The target is thioredoxin from Roseiconus lacunae, and the sequence used may be one domain of the protein. Thioredoxins are small redox proteins that exchange disulfides through a conserved WCGPC motif.

Target sequence: MKEIGESDFQSVVLDSEGVVLVDFWATWCGPCQRQGPVIDELSTEMGKQFVFAKVDIDQHPNLAYEYGIEALPTLMVFKGGKAVEQLVGMHDADQLRKSLESAAAE

Starting binder, a nanobody (VHH): QVQLQESGGGLVQAGGSLRLSCVASGRVSKLDVSVWFRQAPGKERKFVAAITDGGTDYAESVKGRFTISRDNAKNTVHLQMNSLKPEDTAVYYCHSDDYALFLLYWGKGTQVTVSS

Here is the predicted structure of the unmutated complex.
Amino acid sequence: MKEIGESDFQSVVLDSEGVVLVDFWATWCGPCQRQGPVIDELSTEMGKQFVFAKVDIDQHPNLAYEYGIEALPTLMVFKGGKAVEQLVGMHDADQLRKSLESAAAE
Amino acid sequence: QVQLQESGGGLVQAGGSLRLSCVASGRVSKLDVSVWFRQAPGKERKFVAAITDGGTDYAESVKGRFTISRDNAKNTVHLQMNSLKPEDTAVYYCHSDDYALFLLYWGKGTQVTVSS
Repeated sequence: MKEIGESDFQSVVLDSEGVVLVDFWATWCGPCQRQGPVIDELSTEMGKQFVFAKVDIDQHPNLAYEYGIEALPTLMVFKGGKAVEQLVGMHDADQLRKSLESAAAE
Repeated sequence: QVQLQESGGGLVQAGGSLRLSCVASGRVSKLDVSVWFRQAPGKERKFVAAITDGGTDYAESVKGRFTISRDNAKNTVHLQMNSLKPEDTAVYYCHSDDYALFLLYWGKGTQVTVSS
């Protein structure tokens, strides 16, 4: 899973034609620490189809502000550079796979 | 849900002072970190000052002129701005983290305009 911030969010997420999952997280967030491994496993399984990235909101607070992140973790699904789904709280691999496949089918 | 509301902005002459307040309303457990940012027209948001239980921190451009403080009983954070300069003109935003609830709180901003 790629670690991204303000300098590469445009190229990795917004300029992508495909589906991107972004994990907004912080080091002080216990549920975030459990969410990361789930996404890392998905990225191994589905990394040829989808892009997986994370944003540390302490290091990149302007991104968290811009996307209205009010709870952690928050996962956002982008397609073609547009946010199409916001998933607040922890999600298991099956839930995330369904969201990614649904976004791809649009 | 917690709402942050800034107040105390306005128009002031260079060399003057303003006191900004940021009040958290709603069900608040603890504001572990509180931060002021500012954004001038056409510019990125920039850090101004932060306060935690461990102390305060300031951007170099405001050290000695601005003081951040908080009143935990009122869930209020203040920014005392002295010796204001035209370069301080911006929208000022407050932000707070609640570590226990994994929540981020964002204010809507208050305009500060410093005339020469």

Residues are numbered sequentially along each chain, not by an antibody scheme. All structures and outcomes here are model predictions, so experiments might show something different.

The site on the target includes loop residues E6, W28, C29, I57, D58 and I69 to L72, along with helical residues G30, P31, P61, N62, A64 and Y65. The starting binder meets it through CDR3 residues D97, Y99, F102, L103 and L104 and framework residues F37, E44, R45 and W106. Each trial makes replacements in the parent, the best binder up to that point, and is compared with it.

## Trial 1: F102S

F102S, in CDR3, raises predicted affinity. The phenylalanine lies against target W28, C29, P31 and L72 and forms a backbone-to-backbone hydrogen bond with L72. Serine keeps that bond and the contact with L72 but gives up the rest. The contacts alone do not explain the gain, though a small side chain may let the backbone settle more comfortably beside the target's redox motif. This variant becomes the parent.

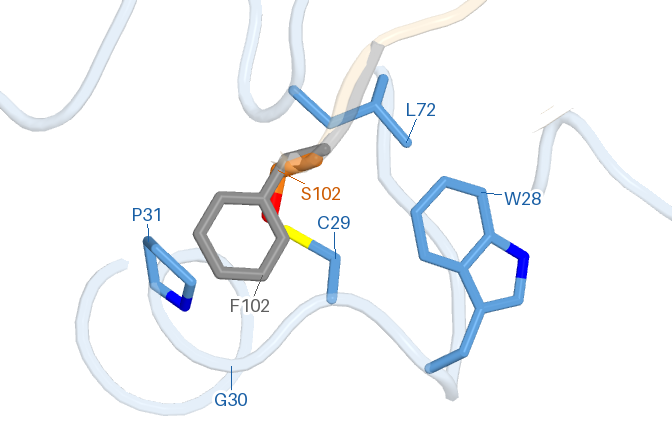
F102S beside target W28, C29, G30, P31 and L72, with the old side chain in gray, the new one in orange and target residues in blue. Dashes in these pictures mark polar contacts in a single prediction; only those that persist from model to model count as bonds in the text.

## Trial 2: D98H

With D98H in CDR3, predicted affinity falls sharply. The aspartate only grazes target W28, yet the histidine variant cannot be placed reliably on the target. So faint a contact does not account for the loss; the aspartate may help shape the loop. The parent keeps D98.

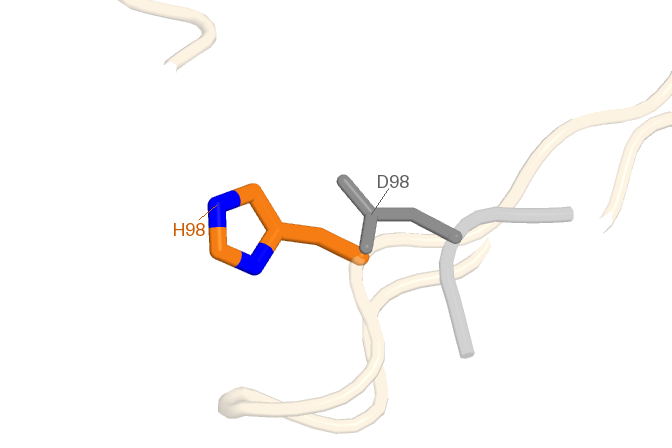
D98H, with no target residue near enough to be drawn.

## Trial 3: L103P/L104M

The CDR3 pair L103P/L104M brings a large fall in predicted affinity. In the parent, binder L103 touches target A71. Binder L104 nestles among target W28, I57, I69, E70 and L72, and its backbone hydrogen-bonds to that of E70. The variant has no dependable binding arrangement. Proline could distort this stretch, or methionine could fit the hydrophobic pocket poorly, but their effects cannot be separated. Both leucines stay.

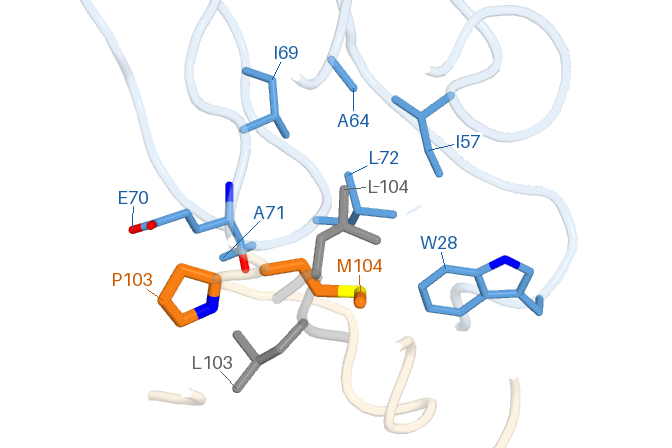
L103P/L104M laid onto the parent's pose, near target W28, I57, A64 and I69 to L72.

## Trial 4: L103R

Predicted affinity is essentially unchanged by L103R. Arginine rests against target A71 just as leucine does, and it gains no salt bridge to nearby target E70. Tolerance of a long, charged side chain suggests that this position is partly exposed to solvent. The parent retains L103.

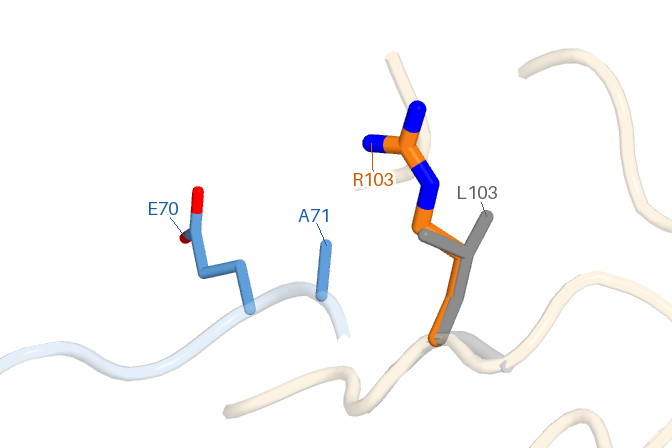
L103R next to target E70 and A71.

## Trial 5: D97N/Y99D

D97N/Y99D, both in CDR3, lowers predicted affinity greatly. Both original residues contact target W28, and binder D97 also sits near the like charge of target D58. Asparagine removes that charge, but the second replacement trades an aromatic ring for a new carboxylate. No convincing complex emerges. Losing the ring is a plausible cause, although the pair does not isolate it, and neither replacement is kept.

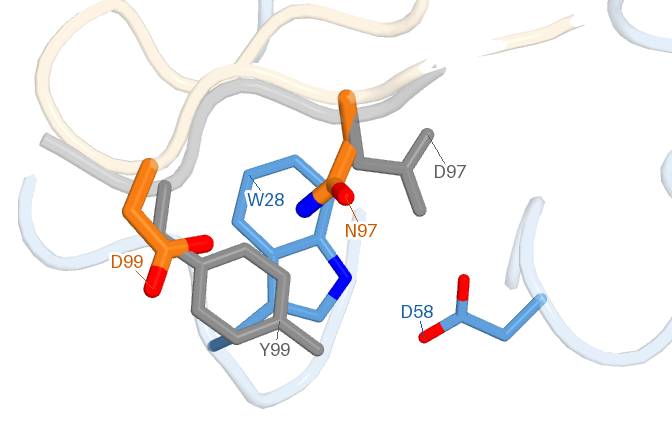
D97N/Y99D superimposed on the parent's pose, with target W28 and D58.

## Trial 6: S102D

Under S102D, predicted affinity falls steeply. The serine sits against target L72, with their backbones hydrogen-bonded, whereas the aspartate variant has no well-defined position on the target. This spot accepts both phenylalanine and serine, so size is unlikely to be the problem. More probably, a carboxylate is costly to bury in these largely nonpolar surroundings. S102 remains.

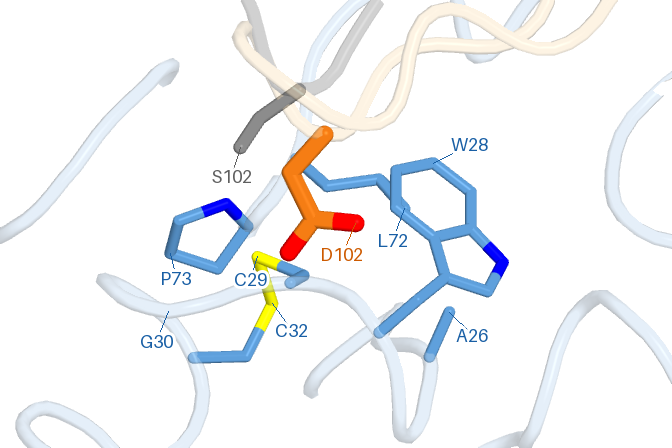
S102D overlaid on the parent's pose, among target A26, W28, C29, G30, C32, L72 and P73.

## Trial 7: S102P

S102P causes a large fall in predicted affinity, and the model cannot settle on a complex. Serine and phenylalanine both support the backbone hydrogen bond to target L72. Proline lacks an amide hydrogen and restricts backbone angles, either of which could disrupt that pairing. The parent is unchanged.

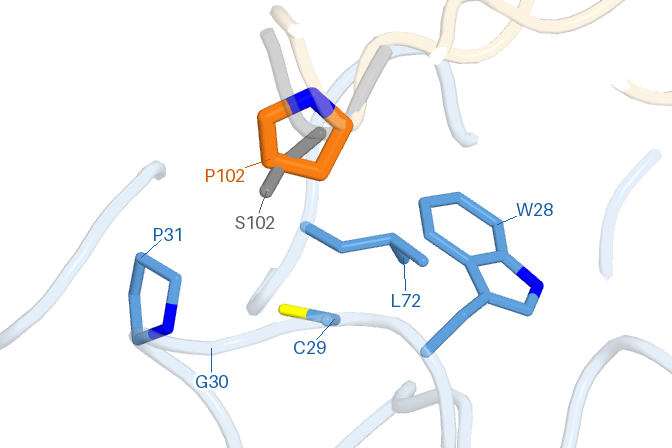
S102P placed on the parent's pose, beside target W28 to P31 and L72.

## Trial 8: V28I/T52S

Predicted affinity rises with V28I/T52S, in the binder's CDR1 and CDR2 respectively. Neither position makes a lasting contact with the target before or after, so the contacts offer no explanation. Adding a methylene at one position and removing a methyl at the other may subtly adjust the nanobody's own packing. Neither can be credited alone, and both pass into the new parent.

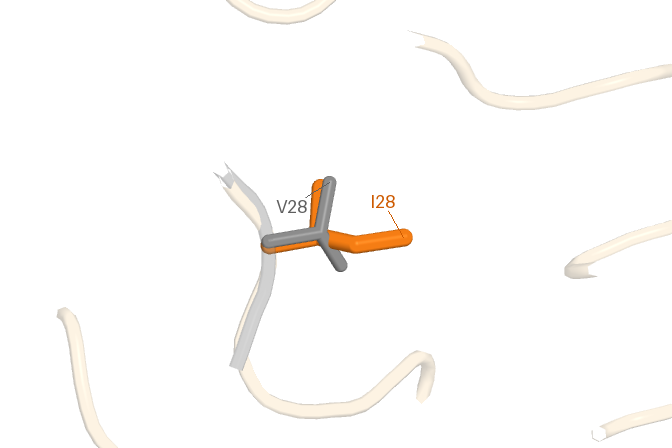
The binder's V28I replacement, with no target residue close enough to show.

## Trial 9: L104W

L104W makes predicted affinity fall a long way. The leucine occupies the pocket lined by target W28, I57, I69, E70 and L72, and with tryptophan the binder has no reliable placement. The broad, rigid indole is probably too large for that space. Leucine is retained.

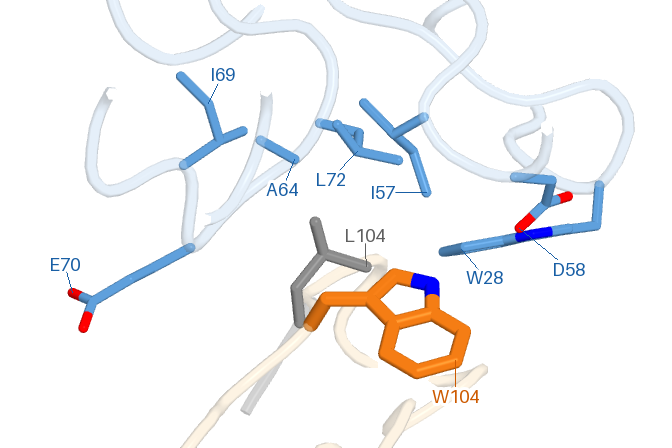
L104W laid onto the parent's pose, with target W28, I57, D58, A64, I69, E70 and L72.

## Trial 10: L104F

For L104F, the fall in predicted affinity is large. Phenylalanine is hydrophobic like leucine and smaller than tryptophan, but no trustworthy complex results. The pocket beside target W28 and I57 seems to select for shape, with a flat ring unable to stand in for a branched aliphatic chain. The replacement is discarded.

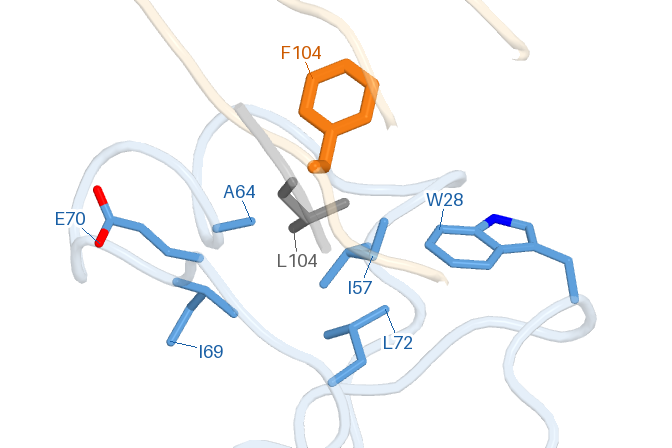
L104F overlaid on the parent's pose, near target W28, I57, A64, I69, E70 and L72.

## Trial 11: L104D

Predicted affinity falls heavily with L104D, and the binding arrangement becomes uncertain. Aspartate branches at the same atom as leucine but is charged. It would have to shed water to sit among target W28, I57, I69 and L72, close to acidic E70, which is likely to be unfavorable. L104 stays.

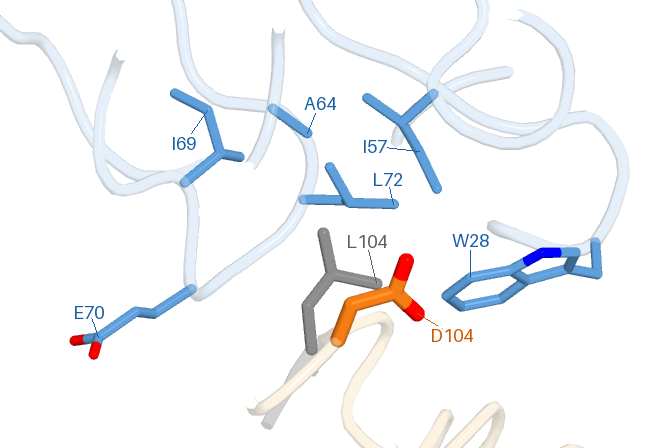
L104D set on the parent's pose, among target W28, I57, A64, I69, E70 and L72.

## Trial 12: L104Y

L104Y leads to a steep fall in predicted affinity. The model finds no secure placement to match leucine's fit in the target pocket. Tyrosine presumably shares phenylalanine's shape problem and adds a hydroxyl that needs a partner if buried. It is not adopted.

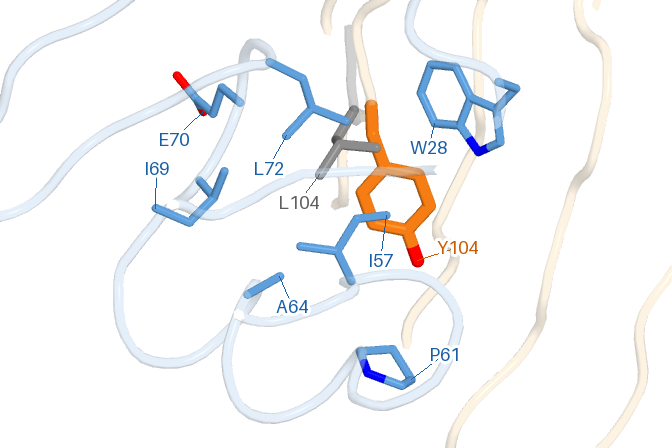
L104Y superimposed on the parent's pose, with target W28, I57, P61, A64, I69, E70 and L72.

## Trial 13: D97Y

With D97Y, predicted affinity falls markedly. The aspartate contacts target W28 and lies near target D58. Tyrosine would remove the like-charge pairing, yet the variant has no credible docked arrangement. Relieving repulsion is apparently not enough, and a bulky ring may crowd target W28. The parent keeps D97.

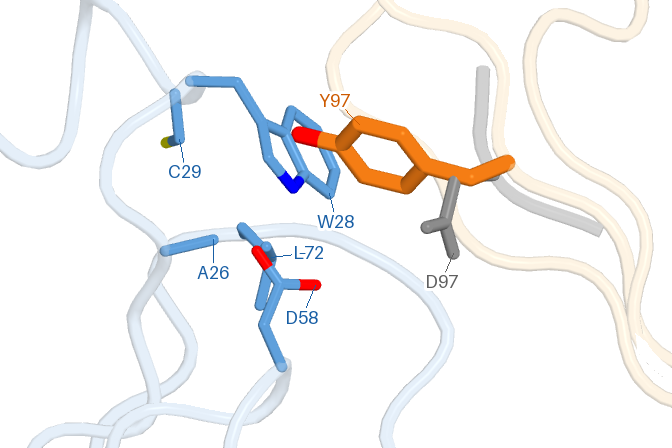
D97Y laid onto the parent's pose, beside target A26, W28, C29, D58 and L72.

## Trial 14: Y99P

Y99P lowers predicted affinity by a wide margin. The tyrosine rests against target W28, while the proline variant cannot be positioned with confidence. The loss could reflect the missing aromatic contact, a constrained CDR3 backbone, or both. Y99 is kept.

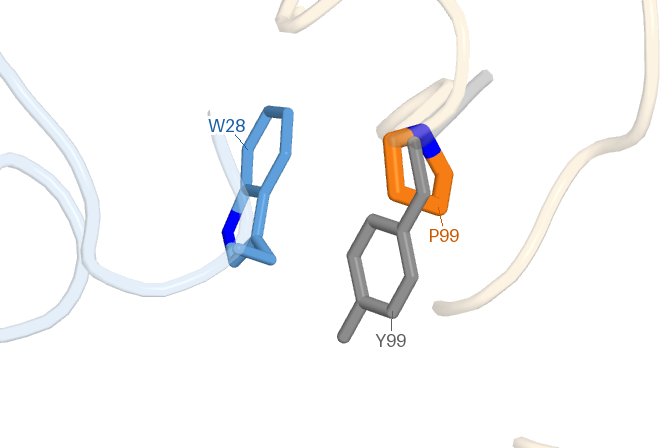
Y99P placed on the parent's pose, next to target W28.

## Trial 15: D97K

With D97K, predicted affinity rises. Lysine preserves the contact with target W28 and turns the like-charge pairing with target D58 into a salt bridge. Its slender, flexible chain can probably run along the indole where tyrosine's ring would not fit, bringing a positive charge to the carboxylate. This variant becomes the parent.

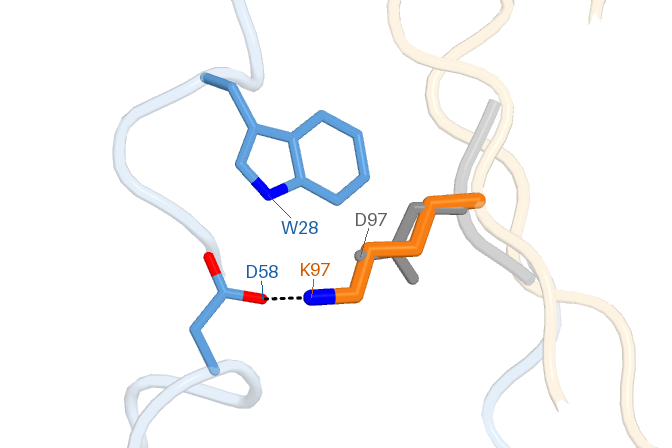
D97K with target W28 and D58.

## Trial 16: D98N/Y99S

A large fall in predicted affinity follows D98N/Y99S. In the parent, binder D98 brushes target W28 and binder Y99 lies against it; the variant yields no reliable complex. Serine cannot supply tyrosine's ring surface, but position 98 is also sensitive to change in trial 2, so either replacement could be responsible. Neither is carried forward.

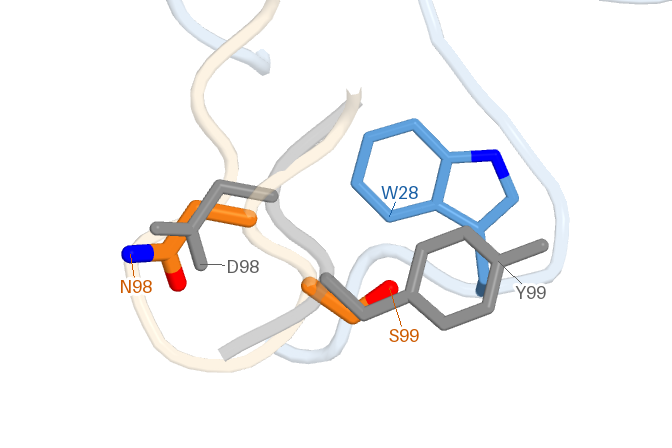
D98N/Y99S near target W28.

## Trial 17: Y99N/S102A

Y99N/S102A produces a sharp fall in predicted affinity, leaving the binder's placement unresolved. Asparagine removes the ring that meets target W28. Alanine removes a hydroxyl but could in principle keep the backbone bond to target L72. Losing tyrosine fits the other results at position 99, although S102A is not tested alone. The parent stands.

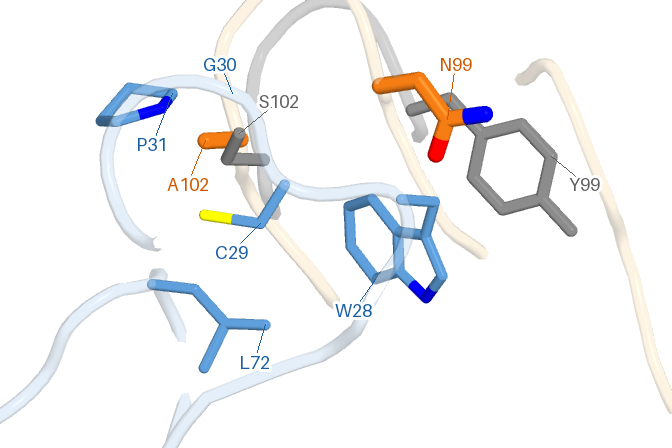
Y99N/S102A beside target W28 to P31 and L72.

## Trial 18: L104I

Predicted affinity falls with L104I. Isoleucine keeps the contacts with target W28, I57, I69 and E70, including the backbone bond to E70, but loses target L72. Binder framework residue W106 gains contact with target P61 while losing both its contact with A64 and its hydrogen bond to the I69 backbone. Branching closer to the backbone seems to change the fit enough to disturb this neighbor. Leucine stays.

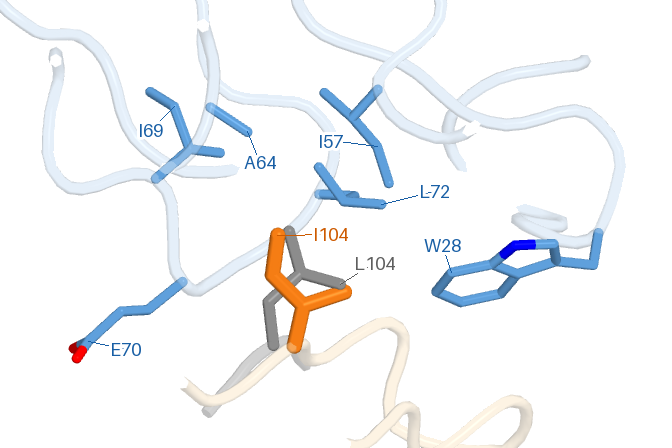
L104I among target W28, I57, A64, I69, E70 and L72.

## What the target wants

The best design is the one from trial 15, carrying V28I/T52S/D97K/F102S. Its modelled interface is confident, and its predicted affinity is far above that of the starting binder.

Final sequence: QVQLQESGGGLVQAGGSLRLSCVASGRISKLDVSVWFRQAPGKERKFVAAISDGGTDYAESVKGRFTISRDNAKNTVHLQMNSLKPEDTAVYYCHSKDYALSLLYWGKGTQVTVSS

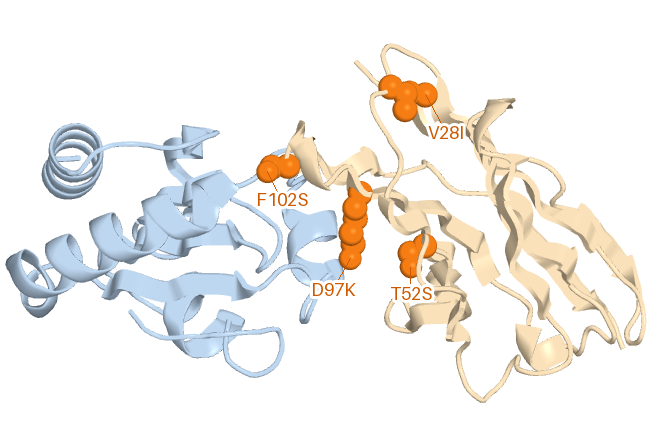
The whole final complex, with the target in pale blue, the binder in pale orange and side chains that differ from the start as orange spheres.

The predictions favor a CDR3 that gathers around target W28 and pairs its backbone with target E70 and L72. Binder position 104 calls for leucine in the hydrophobic pocket: aromatic rings and aspartate are strongly disfavored, and even isoleucine falls short. At binder position 102, small, neutral serine is preferred to phenylalanine, while aspartate and proline are best avoided. Binder position 97 favors lysine, which contacts target W28 and complements target D58, and disfavors bulky tyrosine.

Binder Y99 and D98 are worth preserving, since every variant altering either has much lower predicted affinity, though most of those carry a second replacement. Binder position 103 accepts leucine or arginine. Away from the interface, the predictions favor binder I28 and S52 as a pair, for reasons the contacts do not reveal.

The framework completes the modelled interface. Binder F37 meets target P61, binder R45 lies against target Y65 and makes a backbone hydrogen bond with N62, and binder W106 contacts target A64 and Y65 while hydrogen-bonding to the I69 backbone. Binder E44 remains near the like charge of target E6. None of these framework positions is varied, so their side-chain preferences are untested.